Reshaping a minibinder's interface with a Pseudomonas NTF2 family protein

The target is a nuclear transport factor 2 (NTF2) family protein from Pseudomonas, or possibly one domain of it: MQQDKEQACEQLIRSLENQRFQAVIDGDFDQFEALAHPELAYVHSSGTVDTLSSYLKKCSSGWYVYKSIDHPVDEIRVYGESVLVIGEMNAEMIINGEARSMRNKSLAVWVKLDEHWKLAAYQATPIKA

The starting design is a minibinder of 78 residues: MTPEEKLRKIVKRLERFADFIDAAKERLKDIIEKGLSVEKAKMIIDGIIIRMRKIVKQMNKTIDELEEIIEQMEKEGK

Two binder helices lie across the site. Helix 1 faces the target's acidic Asp30 and Glu33, along with Phe29, Lys57, Ser60 and Ser61. Helix 2 runs from the target's Ile94, Glu98 and Ala99, over its strand residues Val65 and Lys67, to its Ile25, Asp26 and Asp28.

Every structure and binding outcome here comes from computation, not from experiment. Each design places mutations in the best binder so far, called the parent sequence.

1. The first design changes arginine 13 to tyrosine in helix 1 and lysine 54 to alanine in helix 2. Arg13 forms a salt bridge with target Asp30, while Lys54 hydrogen-bonds to the target's Ile25 backbone and rests against its Asp26. As a result of these mutations, predicted affinity is lost, and both are dropped. Tyr13 finds no lasting partner, Ala54 only grazes target Asp26, and binder Lys61 loses its bridge to target Asp28. Removing positive charge beside an acidic surface is a likely cause.

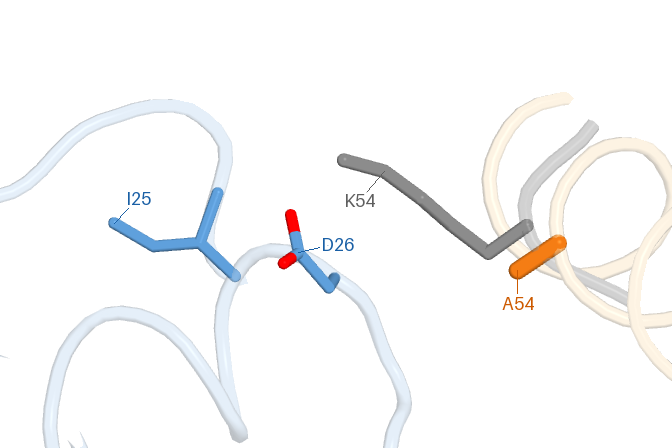
Lysine 54 to alanine beside target Ile25 and Asp26, with the old side chain gray, the new one orange and target residues blue. Each close-up shows one of several predicted models, with close polar atoms joined by dashes; some don't hold up in repeat predictions, and the text doesn't count them.

2. Aspartate 19 to asparagine, in helix 1, comes with lysine 54 to arginine. Asp19 pairs with target Lys57, and Lys54 meets target Ile25 and Asp26. Provided both mutations are present, the binder's hold is predicted to tighten, and this becomes the parent sequence. Asn19 hydrogen-bonds to the target's Ser60 and Lys57 backbone. Arg54 bonds to the backbones of both Ile25 and Tyr66 on the target. Its broad guanidinium group may help by linking these segments, though either mutation could supply the gain.

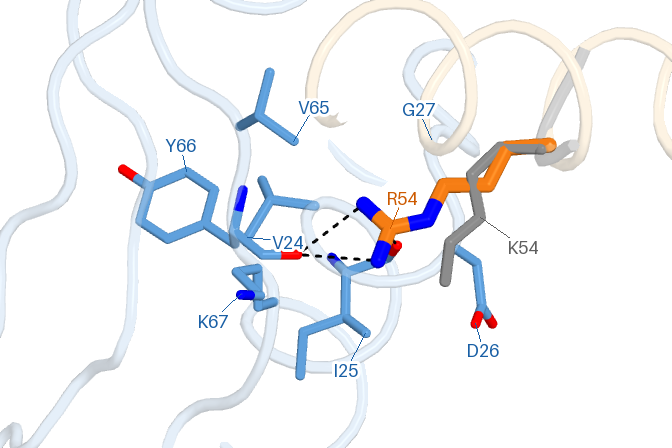
Lysine 54 to arginine among target Ile25, Asp26, Val65 and Tyr66.

3. Early in helix 1, lysine 9 to arginine alters a residue that just brushes target Asp30. The variant is predicted to bind about as well, so the parent stays. Arg9 settles against that aspartate without forming a salt bridge, and the closer contact appears to add little.

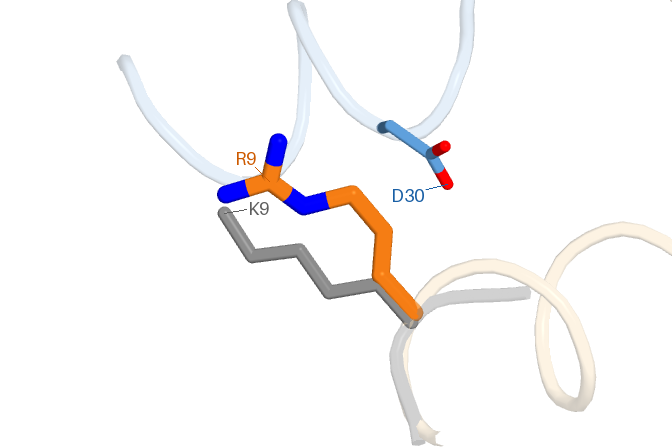
Lysine 9 to arginine beside target Asp30.

4. Next come arginine 16 to glutamate and asparagine 19 to histidine. Arg16 lies against target Phe29 and Ser60 and bridges to target Asp30 and Glu33, while Asn19 bonds to target Lys57 and Ser60. Set against the parent, the variant's computed affinity comes out far behind. No reliable binding pose emerges, so its contacts are unknown. Glutamate would plausibly repel the acids that arginine attracts, although the histidine may also contribute.

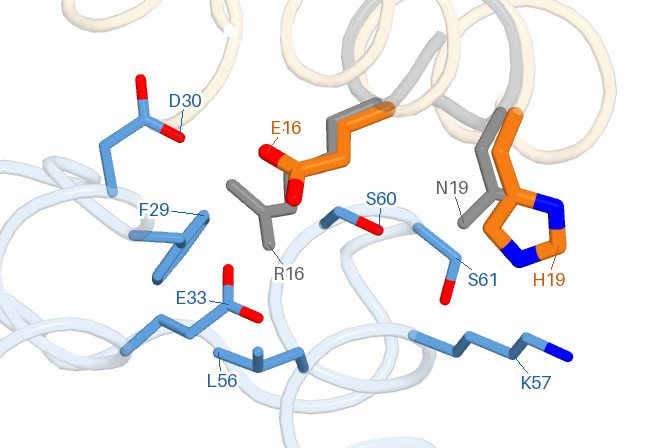
Arginine 16 to glutamate and asparagine 19 to histidine, with target Phe29, Asp30, Glu33, Lys57 and Ser60.

5. This design combines asparagine 19 to aspartate with arginine 27 to glycine, both in helix 1. Asn19 bonds to target Lys57 and Ser60, and Arg27 skims target Asn96. Predicted affinity after the pair is reduced, and the parent stands. Asp19 regains its salt bridge with target Lys57, Gly27 has no steady contact, and binder Arg51 shifts from target Phe29 toward Gly62. Glycine may weaken the helix, but its effect cannot be separated from the aspartate's.

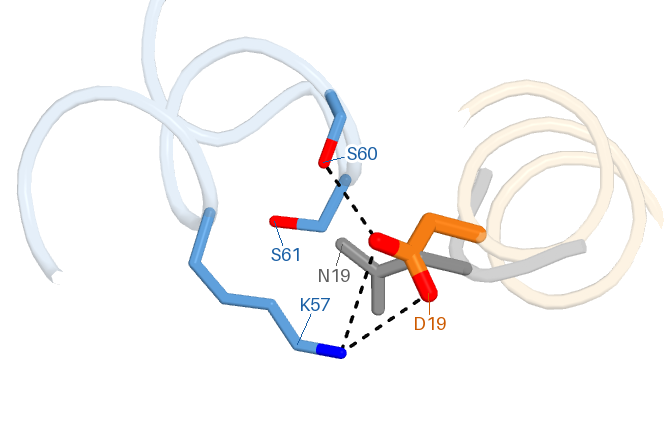
Asparagine 19 to aspartate near target Lys57, Ser60 and Ser61.

6. Helix 2 receives aspartate 46 to glutamate and arginine 51 to glutamine. Asp46 hardly reaches target Ile94, while Arg51 leans on target Phe29 and Val65 and bonds to the target's Ser60 backbone. As a result of the two mutations, predicted affinity is gained, and both carry forward. The longer Glu46 meets target Ile94 and forms a salt bridge with target Lys67. Gln51 bonds to the backbones of target Cys59 and Ser60. Extra reach at 46, a better-fitting amide at 51, or both could explain it.

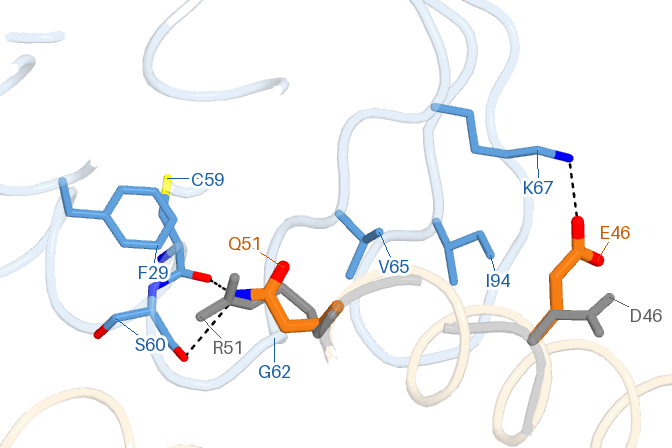
Arginine 51 to glutamine and aspartate 46 to glutamate, with target Cys59, Ser60, Lys67 and Ile94.

7. Phenylalanine 20 to leucine in helix 1 accompanies lysine 61 to arginine in helix 2. Phe20 rests on target Ser61, and Lys61 pairs with target Asp28. With both mutations present, the modelled hold loosens sharply, and neither is kept. Arg61 preserves the salt bridge and Leu20 touches target Ser60 and Ser61, but binder Gln51 loses its backbone hydrogen bonds. Exchanging a flat ring for a branched side chain may disturb how the helices sit.

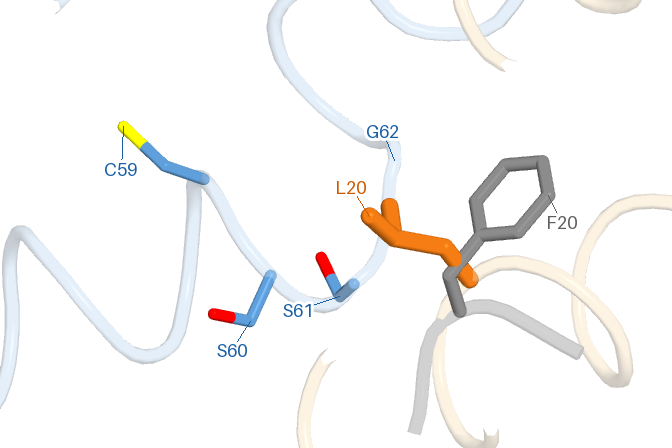
Phenylalanine 20 to leucine beside target Cys59, Ser60, Ser61 and Gly62.

8. Here the mutations are arginine 27 to leucine and arginine 54 to aspartate. In the current parent, both arginines bond to the target backbone, the first at Ser61 and the second at Ile25 and Tyr66. The variant is predicted to bind far worse, with no dependable pose. Neither new side chain can donate those hydrogen bonds, and Asp54 would sit near target Asp26, where repulsion is likely.

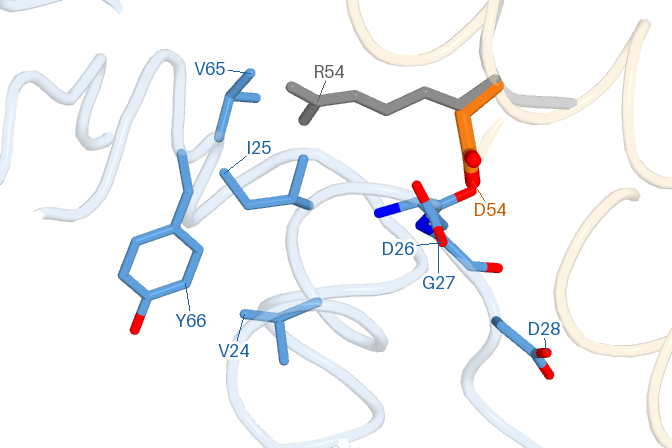
Arginine 54 to aspartate, overlaid on the parent's pose near target Ile25, Asp26 and Tyr66.

9. Arginine 16 to asparagine is now paired with arginine 54 to aspartate. Arg16 bridges to target Asp30 and Glu33, and Arg54 links target Ile25 and Tyr66. Against the parent, expected affinity comes out far behind, and the binder cannot be placed with confidence. Each helix loses a well-connected positive residue, which probably matters, though the share of each is unknown.

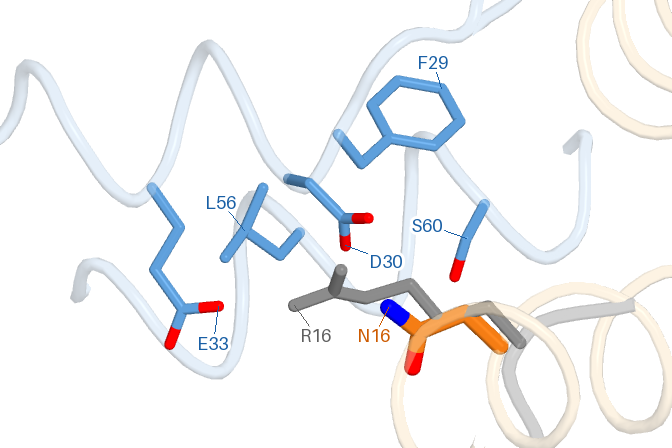
Arginine 16 to asparagine, overlaid on the parent's pose near target Phe29, Asp30 and Glu33.

10. This design changes phenylalanine 20 to serine and, in helix 2, methionine 43 to histidine. Phe20 covers target Ser61, and Met43 lies on target Ile94 and Ala99. Computed affinity after these mutations is reduced. Ser20 bonds to the target's Ser60 backbone, while His43 keeps target Ala99 but leaves Ile94. Both mutations make a nonpolar contact residue more polar, and the new hydrogen bond apparently cannot make up for the lost packing.

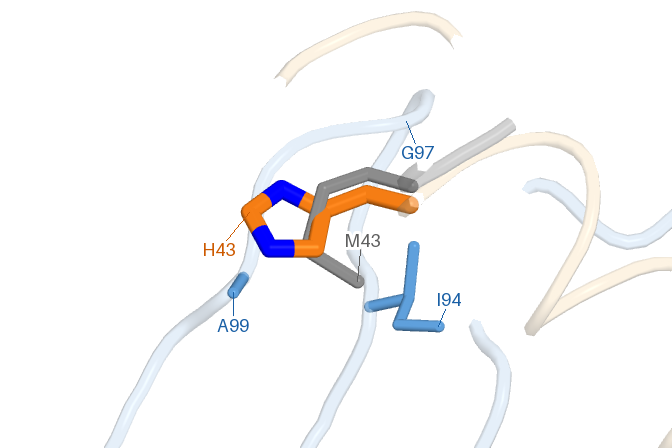
Methionine 43 to histidine beside target Ile94, Gly97 and Ala99.

11. Helix 1 takes alanine 23 to glycine and lysine 29 to serine. Ala23 sits against target Ser61, while Lys29 has no regular partner. As a result, predicted affinity is neither gained nor lost, and the parent is retained. Gly23 only grazes that serine, and Ser29 stays free. Binder Asn19 and Phe20 gain hydrogen bonds to target Ser60 as binder Gln51 loses its own, so small shifts may cancel.

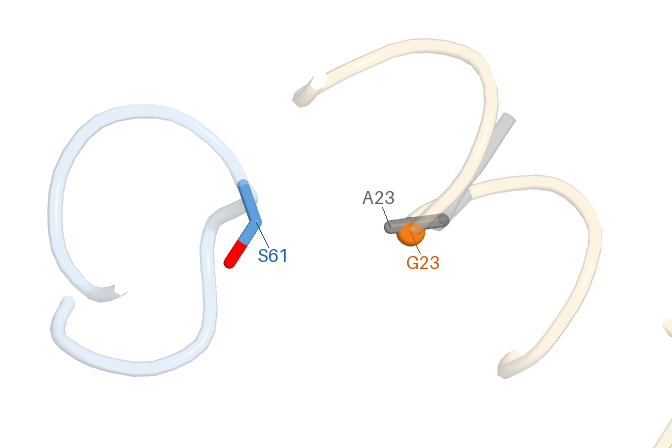
Alanine 23 to glycine beside target Ser61.

12. Lysine 61 to arginine now appears alone, at the salt bridge with target Asp28. Provided this is the only mutation, the binder's grip is expected to hold, and the parent keeps its lysine. Arg61 makes the same bridge, so either positive residue seems to serve. That points to Leu20, alone or in combination, as the source of the large loss in design 7.

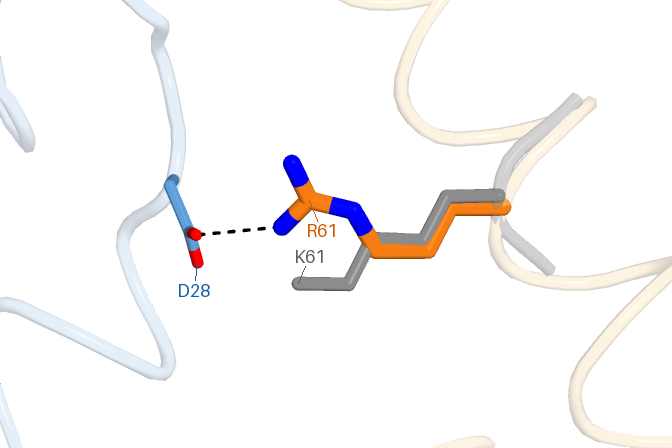
Lysine 61 to arginine beside target Asp28.

13. Arginine 13 to glycine is combined with phenylalanine 20 to arginine. The old residues contact target Asp30 and Ser61, respectively. The variant is predicted to bind much worse. Gly13 cannot form the salt bridge, and Arg20 bonds to the target's Gly27 backbone and lies on its Phe29 and Ser60, which binder Arg16 no longer covers. The new arginine may be displacing Arg16, compounding the missing bridge.

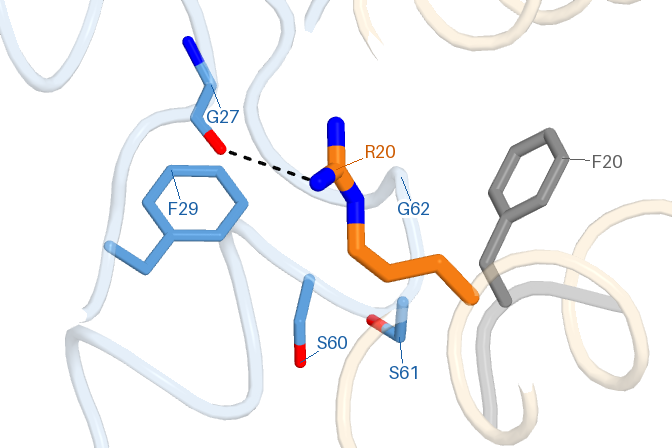
Phenylalanine 20 to arginine among target Gly27, Phe29, Ser60 and Ser61.

14. Two helix 1 mutations follow, lysine 12 to alanine and arginine 27 to leucine. Lys12 forms a salt bridge with target Glu33, and Arg27 bonds to the target's Ser61 backbone. Compared with the parent, modelled affinity comes out far behind. Neither replacement keeps a steady contact. These widely spaced polar links may help secure the helix, though the pairing hides which matters more.

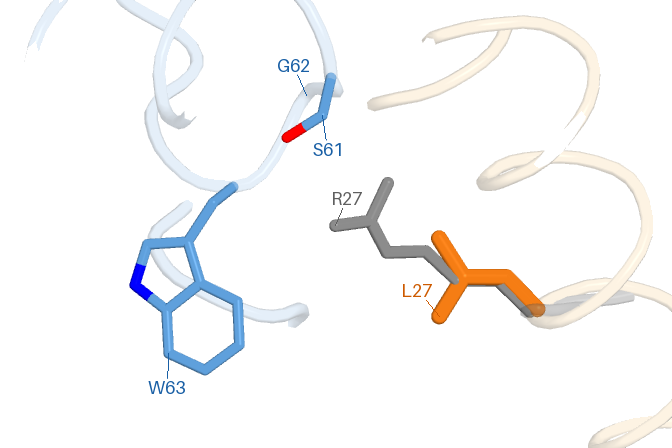
Arginine 27 to leucine near target Ser61, Gly62 and Trp63.

15. Isoleucine 44 to valine trims a helix 2 residue that lightly touches target Gly97. Predicted affinity after the mutation is essentially unchanged, and isoleucine stays. Val44 makes the same glancing contact, suggesting that the extra carbon does little in this parent.

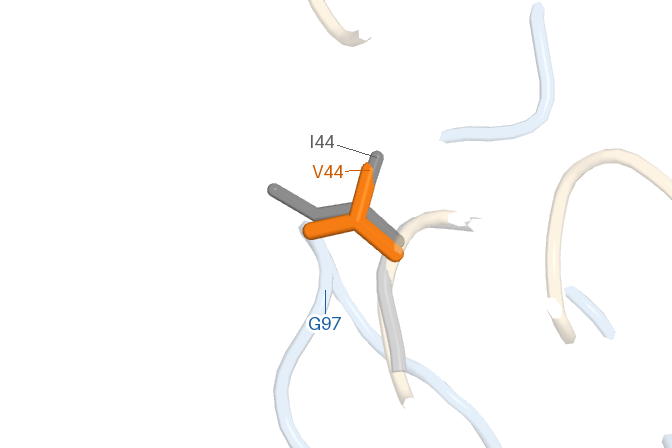
Isoleucine 44 to valine beside target Gly97.

16. Glutamate 46 to glutamine neutralizes a residue that pairs with target Lys67 and rests on target Ile94. As a result, computed affinity is neither gained nor lost, and glutamate remains. Gln46 gives up the salt bridge and most of the packing, so these seem dispensable. This hints that Gln51 drives the gain in design 6, although that mutation is never tested alone.

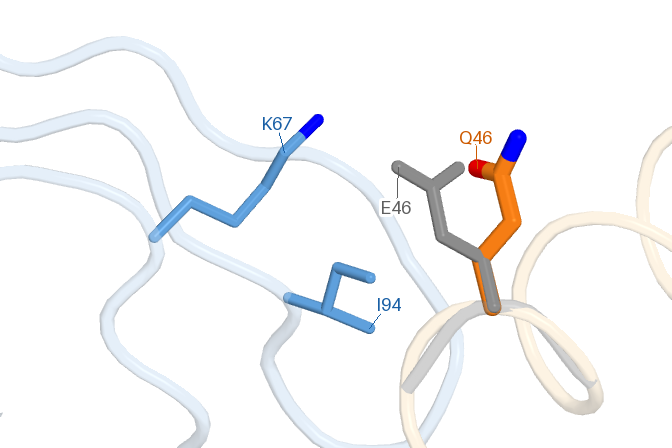
Glutamate 46 to glutamine beside target Lys67 and Ile94.

17. This design carries arginine 13 to lysine and alanine 23 to lysine. Arg13 bridges to target Asp30, and Ala23 meets target Ser61. With both lysines present, the hold is predicted to loosen. Each only brushes its predecessor's partner. Positive charge alone may not be enough at 13, or a long side chain may fit poorly at 23.

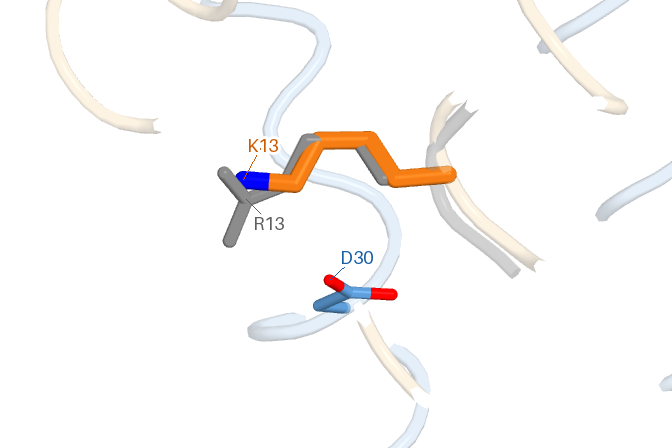
Arginine 13 to lysine beside target Asp30.

18. Arginine 13 to tyrosine joins arginine 16 to histidine. Both arginines pair with target Asp30, and Arg16 also with target Glu33. The variant is expected to bind far worse. Tyr13 lies on target Asp30 and His16 on target Phe29 and Ser60, but the salt bridges vanish, as does the one from binder Lys61 to target Asp28. Ring packing appears to be a poor substitute for charge pairing here.

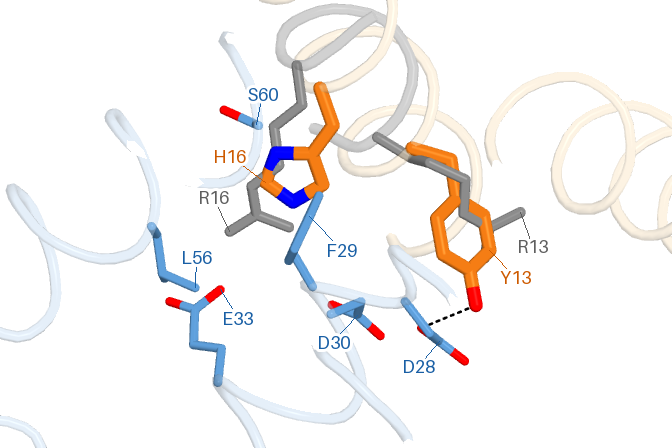
Arginine 16 to histidine and arginine 13 to tyrosine, with target Phe29, Asp30, Glu33 and Ser60.

19. Methionine 43 to valine shortens the residue lying on target Ile94 and Ala99. Set against the parent, its predicted affinity comes out ahead, and the mutation is kept. Val43 retains both partners and adds target Glu98, while binder Ile44 settles onto target Gly97. A compact nonpolar side chain probably lets helix 2 approach more closely without giving up target Ile94, as histidine does in design 10.

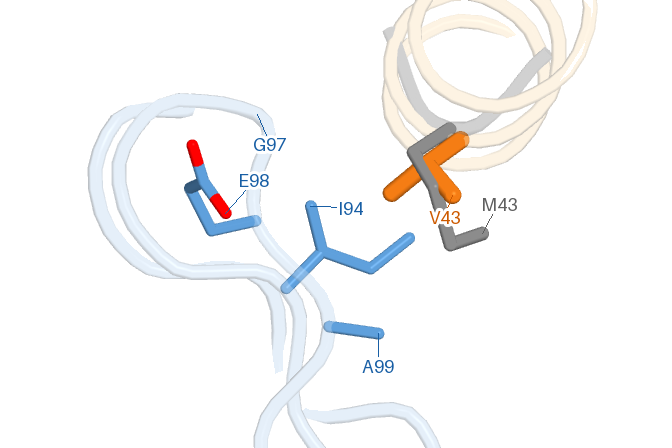
Methionine 43 to valine among target Ile94, Gly97, Glu98 and Ala99.

Design 19 is the best overall, with this sequence: MTPEEKLRKIVKRLERFANFIDAAKERLKDIIEKGLSVEKAKVIIEGIIIQMRRIVKQMNKTIDELEEIIEQMEKEGK

It carries aspartate 19 to asparagine, methionine 43 to valine, aspartate 46 to glutamate, arginine 51 to glutamine and lysine 54 to arginine. It is predicted to bind far better than the starting design, and its interface is modelled with confidence.

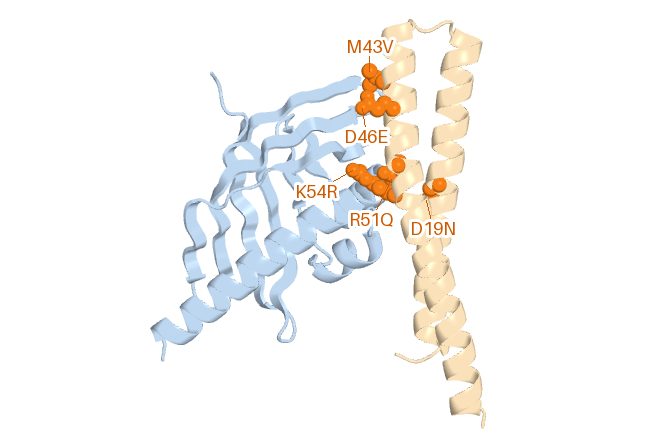
The final complex, with the target pale blue, the binder pale orange and side chains that differ from the start as orange spheres.

Against this target, the predictions favor positive side chains facing the acidic patch: binder Lys12, Arg13 and Arg16 opposite target Asp30 and Glu33, and lysine or arginine at 61 opposite target Asp28. They also favor hydrogen-bond donors that reach the target's backbone, with binder Arg54 at target Ile25 and Tyr66, and binder Gln51 at target Cys59 and Ser60. Most of this evidence comes from paired mutations, so individual contributions remain uncertain.

For packing, the predictions favor a compact nonpolar residue at binder position 43, the one gain traced to a single mutation, and phenylalanine at 20 with a small residue at 23 over target Ser61. Binder Ile50 on target Val65 and Lys67, and binder Lys40 paired with target Glu98, belong to the interface but go untested. Binder positions 9, 29, 44 and 46 tolerate the substitutions tried.

The designs predicted to fare worst put acids at binder positions 16 or 54, replace Arg13 and Arg16 together, remove Lys12 and Arg27 together, or trade Phe20 for leucine or arginine. Those are the changes to avoid, even where the replacement makes new contacts of its own.